# Side-chain changes in a minibinder against an Arcobacteraceae sensor histidine kinase

The binder covers a mostly helical surface of a HAMP domain-containing sensor histidine kinase from Arcobacteraceae. Leucines, isoleucines and phenylalanines form greasy patches there, interspersed with amide and charged side chains and bordered by loops. The binder is a 64-residue chain with two helices.

Target sequence: MLNTSVYLSDTIDDFRYFFKPQKDKEIFYLRNCCKRTIDLIRPNFIENNITIIENIEDLKINGYESELIQVLINILNNAKDALLLTKDDRFIFIDVIKDDKKALIKIKDNAGGIDANIIPKVFEPYFTTKHKHFGTGIGLYMCQEIISKHMDGEIDISNVKFDYKDKQYDGTLVEITLNIEE

Starting binder: MSRLDRAFEKLMREQNEFAKARVDLFSSSDENDRRRNYARYRKAYKRFLDAFDEYLAAVEEEEQ

Here is the predicted structure of the unmutated complex.
């Protein structure tokens, strides 16, 4: 097995191709897209005691892989920022499942969820620049622009309760729905 | 704050600027606007790659 730095070196060479401006949608595979995303953030998340649990079905998408990677990184980094405020075990669950003709990407943390009063506002254009809970980025507004307008999908956020290893947790669930190619 | 943390935070900032530049490019109103937005997108892309190189270097240091 290659070590992390050699693997990331190969990944950045691939990203030099994928992050160049592209004019048209292209076919890509969600498992590879997710693997590239996770491998990029994993060294930092391990340093911060965050465990990533993956269950990823391989599904084909016609779209903009580099933009989807950017969306996933943003969502994962938001989850990390929330988890850093907790004193409990730190988990992120990434599930990709086929639901009829759609791919459902679920990203779930155990960071306690978000204030119900905030949920209707999280996709507003300037929300993330005014609210430190969601990090330093362009936030969920740009994620929604990419998913809805560029990839004809849907993105949603909710609070969830769930059990893992005989403990109950509260967290945030982000769901992305994309059309499967074939 | 570790070198890995600092490099990762910089990478996240440049990734966000890169994403914004891409959305702006998609939203260009005319050919002159598109040319300006394309130039900004290319610059943001290069900054993102430079930040990624710095992050890779920090990861390599942790592995020694």
């Amino acid at each position: 097995m290659l070590n992390t730095s050699v693997y990331l070196s190969d990944t950045i060479d691939d990203f030099r191709y994928f992050f160049k401006p592209q004019k048209d949608k292209e076919i890509f595979y969600l498992r590879n897209c997710c693997k590239r995303t996770i491998d990029l953030i994993r060294p930092n998340f391990i340093e911060n005691n965050i465990t990533i649990i993956e269950n990823i079905e391989d599904l084909k998408i016609n779209g903009y892989e580099s933009e989807l990677i950017q969306v996933l990184i943003n969502i994962l980094n938001n989850a990390k920022d929330a988890l850093l405020l907790t004193k409990d075990d730190r988990f992120i669950f990434i599930d990709v499942i086929k639901d009829d003709k759609k791919a459902l990407i679920k990203i779930k943390d155990n960071a306690g969820g978000i204030d119900a009063n905030i949920i209707p506002k999280v996709f507003e254009p300037y929300f993330t620049t005014k609210h430190k809970h969601f990090g330093t980025g362009i936030g969920l507004y740009m994620c929604q622009e990419i998913i809805s307008k560029h990839m004809d999908g849907e993105i949603d956020i909710s609070n969830v309760k769930f059990d893992y290893k005989d403990k109950q947790y509260d967290g945030t669930l982000v769901e992305i729905t994309l059309n499967i190619e074939e | 704050m570790s070198r890995l943390d600092r490099a990762f935070e910089k990478l996240m900032r440049e990734q966000n600027e890169f994403a914004k530049a891409r959305v702006d490019l998609f939203s260009s109103s005319d050919e002159n606007d598109r040319r300006r937005n394309y130039a900004r997108y290319r610059k943001a892309y290069k900054r993102f790659l430079d930040a990624f190189d710095e992050y890779l270097a920090a990861v390599e240091e942790e592995e020694q």

None of these binders has been made or assayed, and all structures and binding effects are predictions. Each step alters the running best, initially the starting binder, and is compared with it.

## Step 1: phenylalanine 18 to isoleucine, tyrosine 45 to aspartate

With Ile18 in helix 1 and Asp45 in helix 2, the design is a far poorer predicted binder and is dropped. Phe18 lay against target Phe19 and Gln70, while Tyr45 touched target Phe19 and Lys20 and hydrogen-bonded to the Arg16 backbone. The variant cannot be placed reliably. Removing both rings from around target Phe19 may be responsible, but the changes cannot be separated.

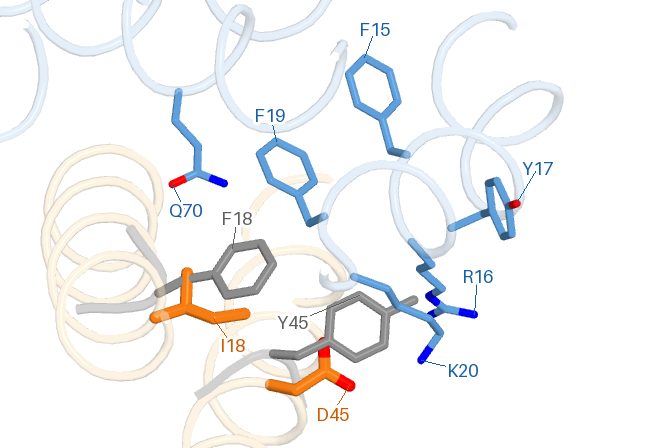
Binder changes Phe18 to Ile and Tyr45 to Asp (old side chains gray, new orange), with target Arg16, Phe19, Lys20 and Gln70 among the residues in blue. The close-ups each come from a single predicted structure, whose polar contacts are dashed; some don't hold up in repeat predictions, and the text doesn't count them.

## Step 2: arginine 13 to methionine, phenylalanine 18 to leucine

Placing Met13 and Leu18 in helix 1 leaves predicted affinity about the same, and neither is kept. Arg13 only grazed target Thr136, and methionine finds no lasting partner. Leu18 gives up target Gln70 but holds Phe19, suggesting that an aliphatic side chain can stand in for this ring.

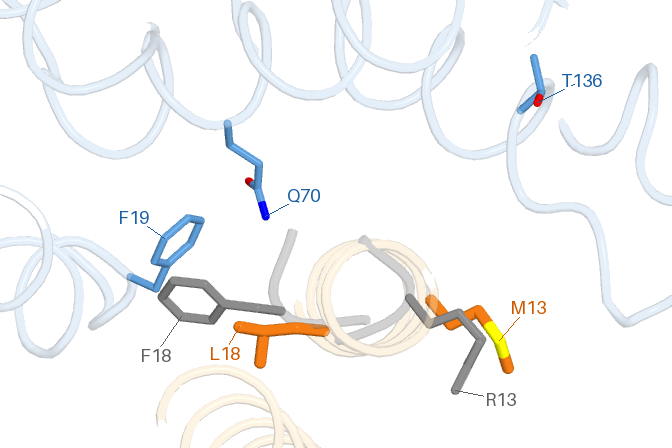
Arg13 to Met and Phe18 to Leu, with target Phe19, Gln70 and Thr136.

## Step 3: valine 59 to alanine

Alanine at 59, late in helix 2, has a neutral predicted effect, so valine stays. Valine reached target Thr4, Leu8 and Pro43, whereas alanine reaches only Pro43. The lost packing may be dispensable, or offset by small gains elsewhere.

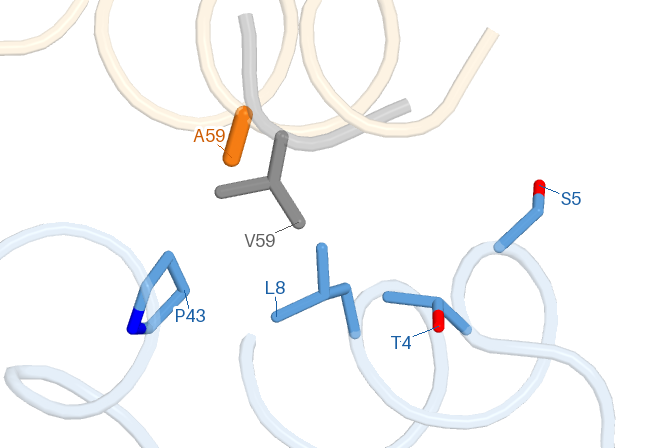
Val59 to Ala, with target Thr4, Leu8 and Pro43.

## Step 4: asparagine 16 to glutamine

With glutamine at 16 in helix 1, the modelled interaction gets stronger, and this design becomes the running best. Both amides rest on target Gly137 and Ile138, so the contacts do not explain the gain. Glutamine's extra reach and greater preference for helices are possible reasons.

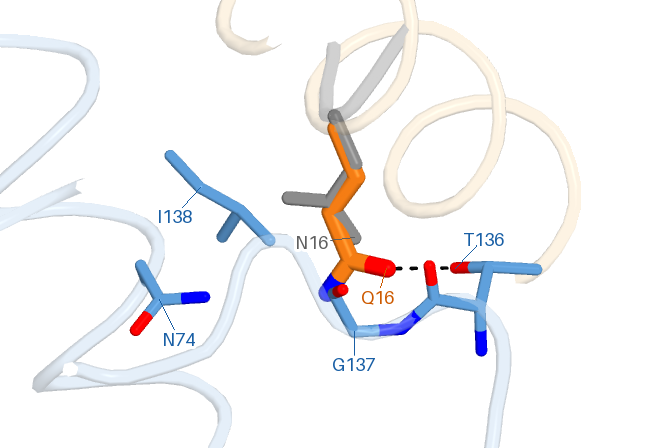
Asn16 to Gln, with target Asn74, Gly137 and Ile138.

## Step 5: tyrosine 41 to phenylalanine

The design with Phe41 in helix 2 ranks worse, and tyrosine is retained. Either ring sits against target Pro21, leaving no obvious cause. Tyr41 did hydrogen-bond to the target Phe19 backbone in the starting design, hinting at a role for its hydroxyl, but that bond is not seen in the running best.

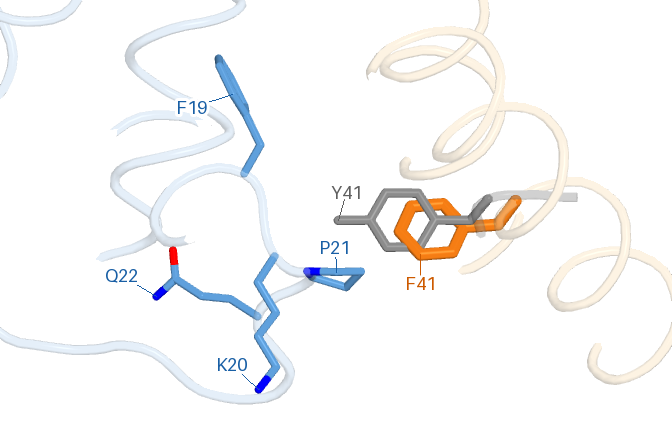
Tyr41 to Phe, with target Phe19 and Pro21.

## Step 6: valine 23 to alanine, glutamine 64 to isoleucine

Ala23 in helix 1 and Ile64 at the binder's tail give much lower predicted affinity, and both are discarded. Valine spanned target Met142 and Ile146, but alanine touches only Met142. Neither residue at 64 engages the target consistently, so lost hydrophobic packing at 23 is the likelier cause, though it is not tested alone.

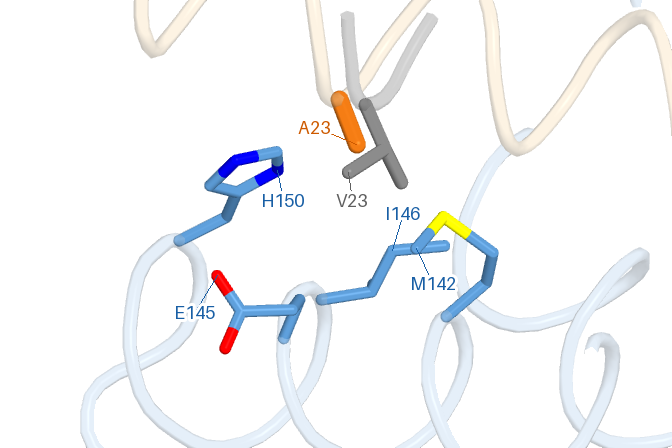
Val23 to Ala, with target Met142 and Ile146.

## Step 7: phenylalanine 18 to valine, phenylalanine 26 to leucine

Val18 and Leu26, both in helix 1, make a poorer predicted binder that is set aside. Valine loses target Phe19 and Gln70, apparently lacking the reach that let leucine keep Phe19. Leu26 retains target His150 but loses the aromatic neighbor Tyr64. Either loss could matter.

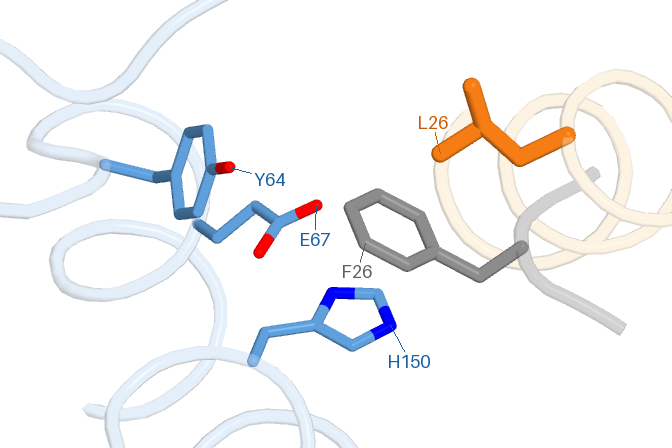
Phe26 to Leu, with target Tyr64 and His150.

## Step 8: leucine 4 to alanine

With alanine at 4, early in helix 1, the modelled interaction gets much weaker, so leucine stays. Leucine leaned on target Glu47, which alanine does not steadily reach. Hydrogen bonds also disappear from binder Ser2 to Glu47 and from binder Asp5 to target Asn44 and Asn48. Leucine's bulk probably seats this end of the helix so that those bonds can form.

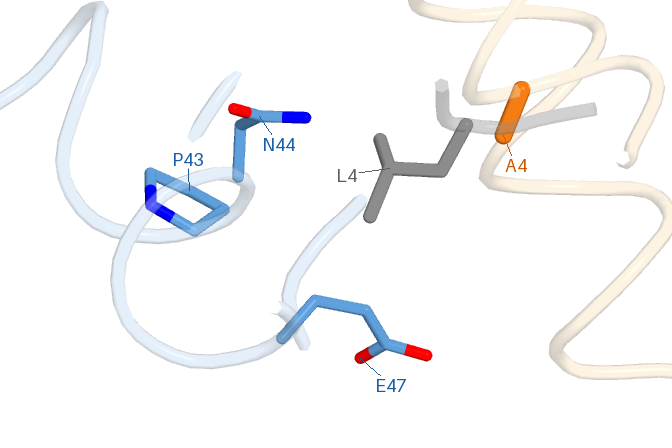
Leu4 to Ala, with target Pro43, Asn44 and Glu47.

## Step 9: arginine 22 to glycine

The design with Gly22 in helix 1 ranks about the same and is not adopted. Arginine formed a salt bridge with target Glu67 and a hydrogen bond to the Gln22 backbone, while glycine merely brushes His150. These polar links seem to add little, perhaps because water competes for them.

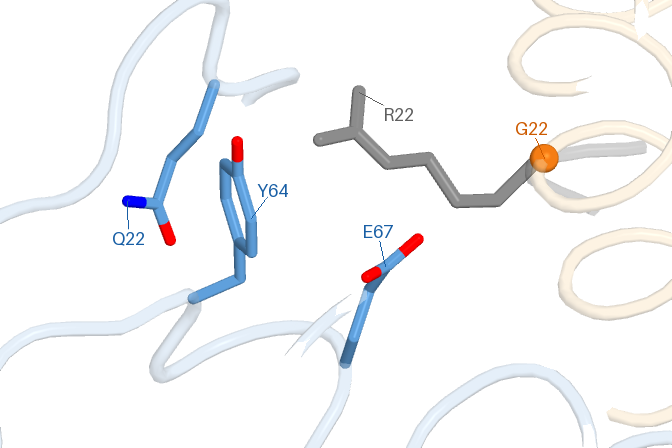
Arg22 to Gly, with target Gln22 and Glu67.

## Step 10: phenylalanine 52 to histidine, glutamate 63 to glycine

The predicted effect of His52 and Gly63, both in helix 2, is strongly negative, and neither is carried forward. Phe52 lay on target Ile12, Phe15 and Leu40, and histidine loses Leu40. Gly63 loses glutamate's contact with target Thr4. A polar ring probably suits the greasy patch poorly, although glycine could also loosen the helix end.

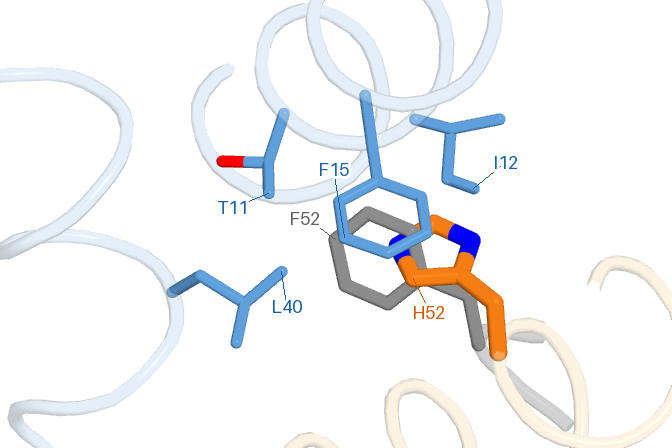
Phe52 to His, with target Ile12, Phe15 and Leu40.

## Step 11: serine 2 to asparagine, alanine 19 to serine

With Asn2 in the opening loop and Ser19 in helix 1, predicted affinity is lower, and the pair is dropped. Asparagine preserves serine's hydrogen bond to target Glu47. Ala19 nestled against target Gln70 and Ile138, with a backbone hydrogen bond to Gln70. Ser19 hydrogen-bonds to Gln70 but loses the packing, which suggests, without isolating it, a preference for nonpolar contact here.

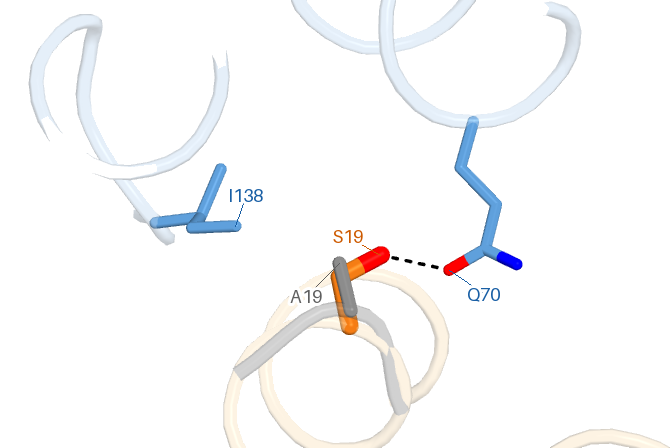
Ala19 to Ser, with target Gln70 and Ile138.

## Step 12: phenylalanine 52 to lysine

Lysine at 52 in helix 2 ranks far worse and is discarded. It keeps none of phenylalanine's contacts with target Ile12, Phe15 and Leu40. The binder shifts, and its Asp53 loses a salt bridge to target Arg16. This hydrophobic patch likely offers nothing to repay stripping water from a charge.

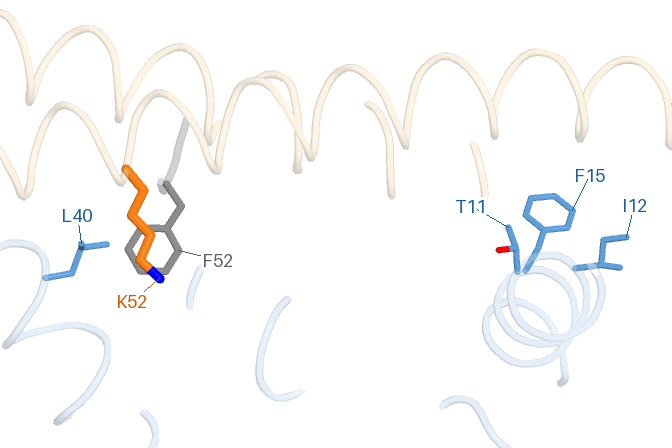
Phe52 to Lys, with target Ile12, Phe15 and Leu40.

## Step 13: glutamine 15 to asparagine

Asparagine at 15 in helix 1 yields a better predicted binder, which becomes the running best. Glutamine touched target Gln70 and Ile73 and hydrogen-bonded to the Gln70 backbone. Asparagine gives up Ile73 but bonds to both the backbone and side chain of Gln70, and binder Arg22 also gains a bond to Gln70. The shorter amide appears to match this polar site more closely.

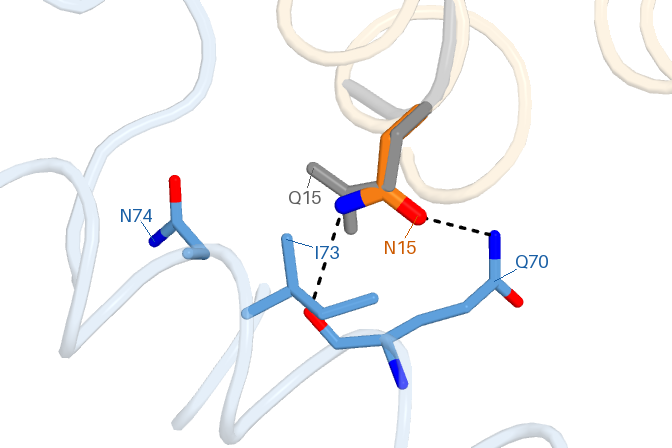
Gln15 to Asn, with target Gln70 and Ile73.

## Step 14: methionine 12 to leucine

Leucine at 12 in helix 1 has a large negative predicted effect, so methionine remains. Methionine extended across target Ile73 and Asn77, but leucine meets only Asn77. Both are hydrophobic, so methionine's longer, unbranched shape is probably what fits.

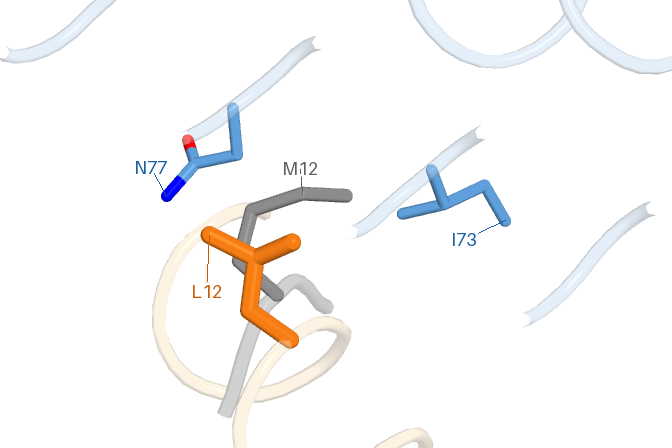
Met12 to Leu, with target Ile73 and Asn77.

## Step 15: leucine 11 to tyrosine

With Tyr11 in helix 1, the modelled interaction is far weaker, and the change is rejected. Leucine only skimmed target Leu40, and tyrosine only skims Ile73. Yet the binder moves, and its Asn15 and Phe18 lose contacts with target Gln70. The larger ring may not fit without displacing the helix.

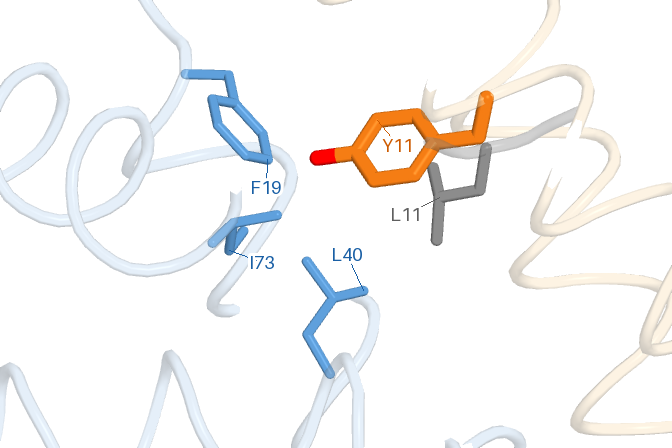
Leu11 to Tyr, with target Leu40 and Ile73.

## Step 16: lysine 20 to leucine, phenylalanine 52 to leucine

Leucines at 20 in helix 1 and 52 in helix 2 give higher predicted affinity, and both enter the running best. Leu20 touches target Ile138 as lysine did, now without a charge. Phe52 covered target Leu8, Thr11, Ile12, Phe15 and Leu40, whereas Leu52 meets Phe15, Arg16 and Phe19 as the binder repositions. Unlike histidine and lysine, leucine keeps this site nonpolar, but neither change can be credited alone.

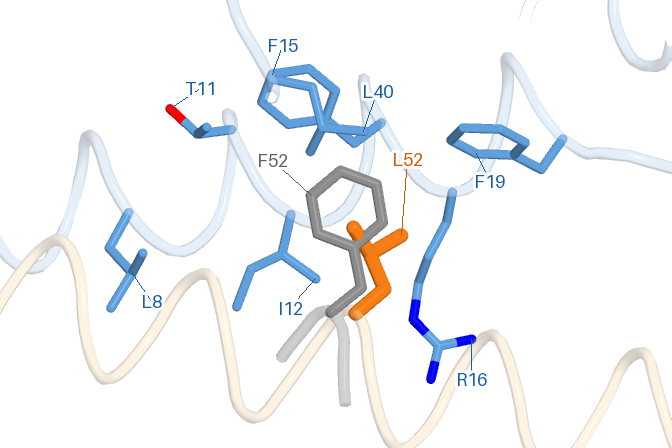
Phe52 to Leu, with target Ile12, Phe15, Arg16, Phe19 and Leu40.

## Step 17: alanine 19 to methionine

Methionine at 19 in helix 1 leaves the modelled interaction essentially unchanged, so alanine stays. Methionine keeps alanine's contacts with target Gln70 and Met142 and adds Val71, Cys143 and Ile146. However, binder Asn15 loses its backbone hydrogen bond to target Gln70, and binder Gln16 its bond to target Asn74. The gains and losses may cancel.

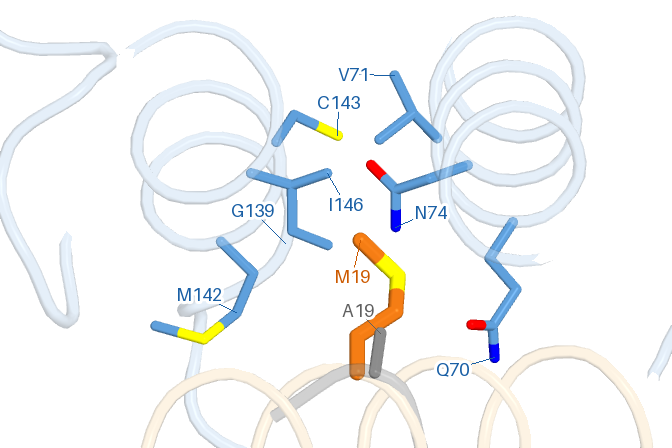
Ala19 to Met, with target Gln70, Val71, Met142, Cys143 and Ile146.

## The final design and the target's preferences

The best design comes from step 16 and carries Asn15, Gln16, Leu20 and Leu52. It is a far better predicted binder than the start, with a confidently modelled interface.

Final binder: MSRLDRAFEKLMRENQEFALARVDLFSSSDENDRRRNYARYRKAYKRFLDALDEYLAAVEEEEQ

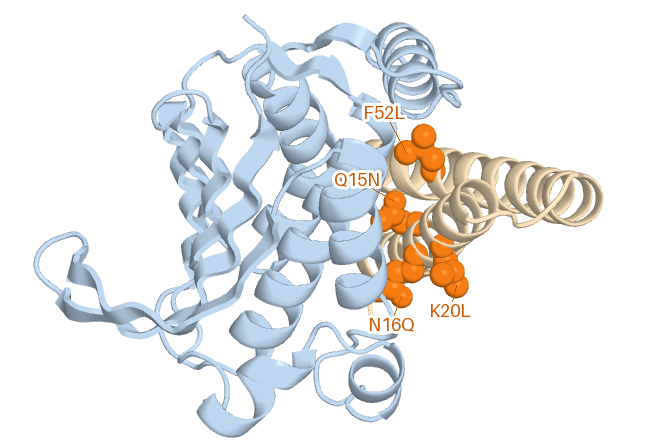
The final complex, with the target pale blue, the binder pale orange and side chains that differ from the start as orange spheres.

Along helix 1, the predictions favor leucine's bulk at binder position 4 beside target Glu47, and methionine at 12 across target Ile73 and Asn77. They favor a short amide at 15 for target Gln70 and a longer one at 16, which ends up bonded to target Asn74. Paired changes tentatively support nonpolar residues at 19, 20 and 23 along the target's Ile138 to Ile146 stretch, and phenylalanine or leucine at 18.

Along helix 2, they favor tyrosine at 41 beside target Pro21 and a hydrophobic residue at 52 on target Phe15. Binder Phe8, Phe48, Tyr55 and Leu56 also pack into the interface but are never varied, while the side chains of Arg22 and Val59 appear more expendable.

The predictions argue against shrinking 4, branching at 12, a bulky ring at 11, removing the hydroxyl at 41 and placing lysine at 52. Aspartate at 45 and histidine at 52 are also suspect, although each appears only alongside another change.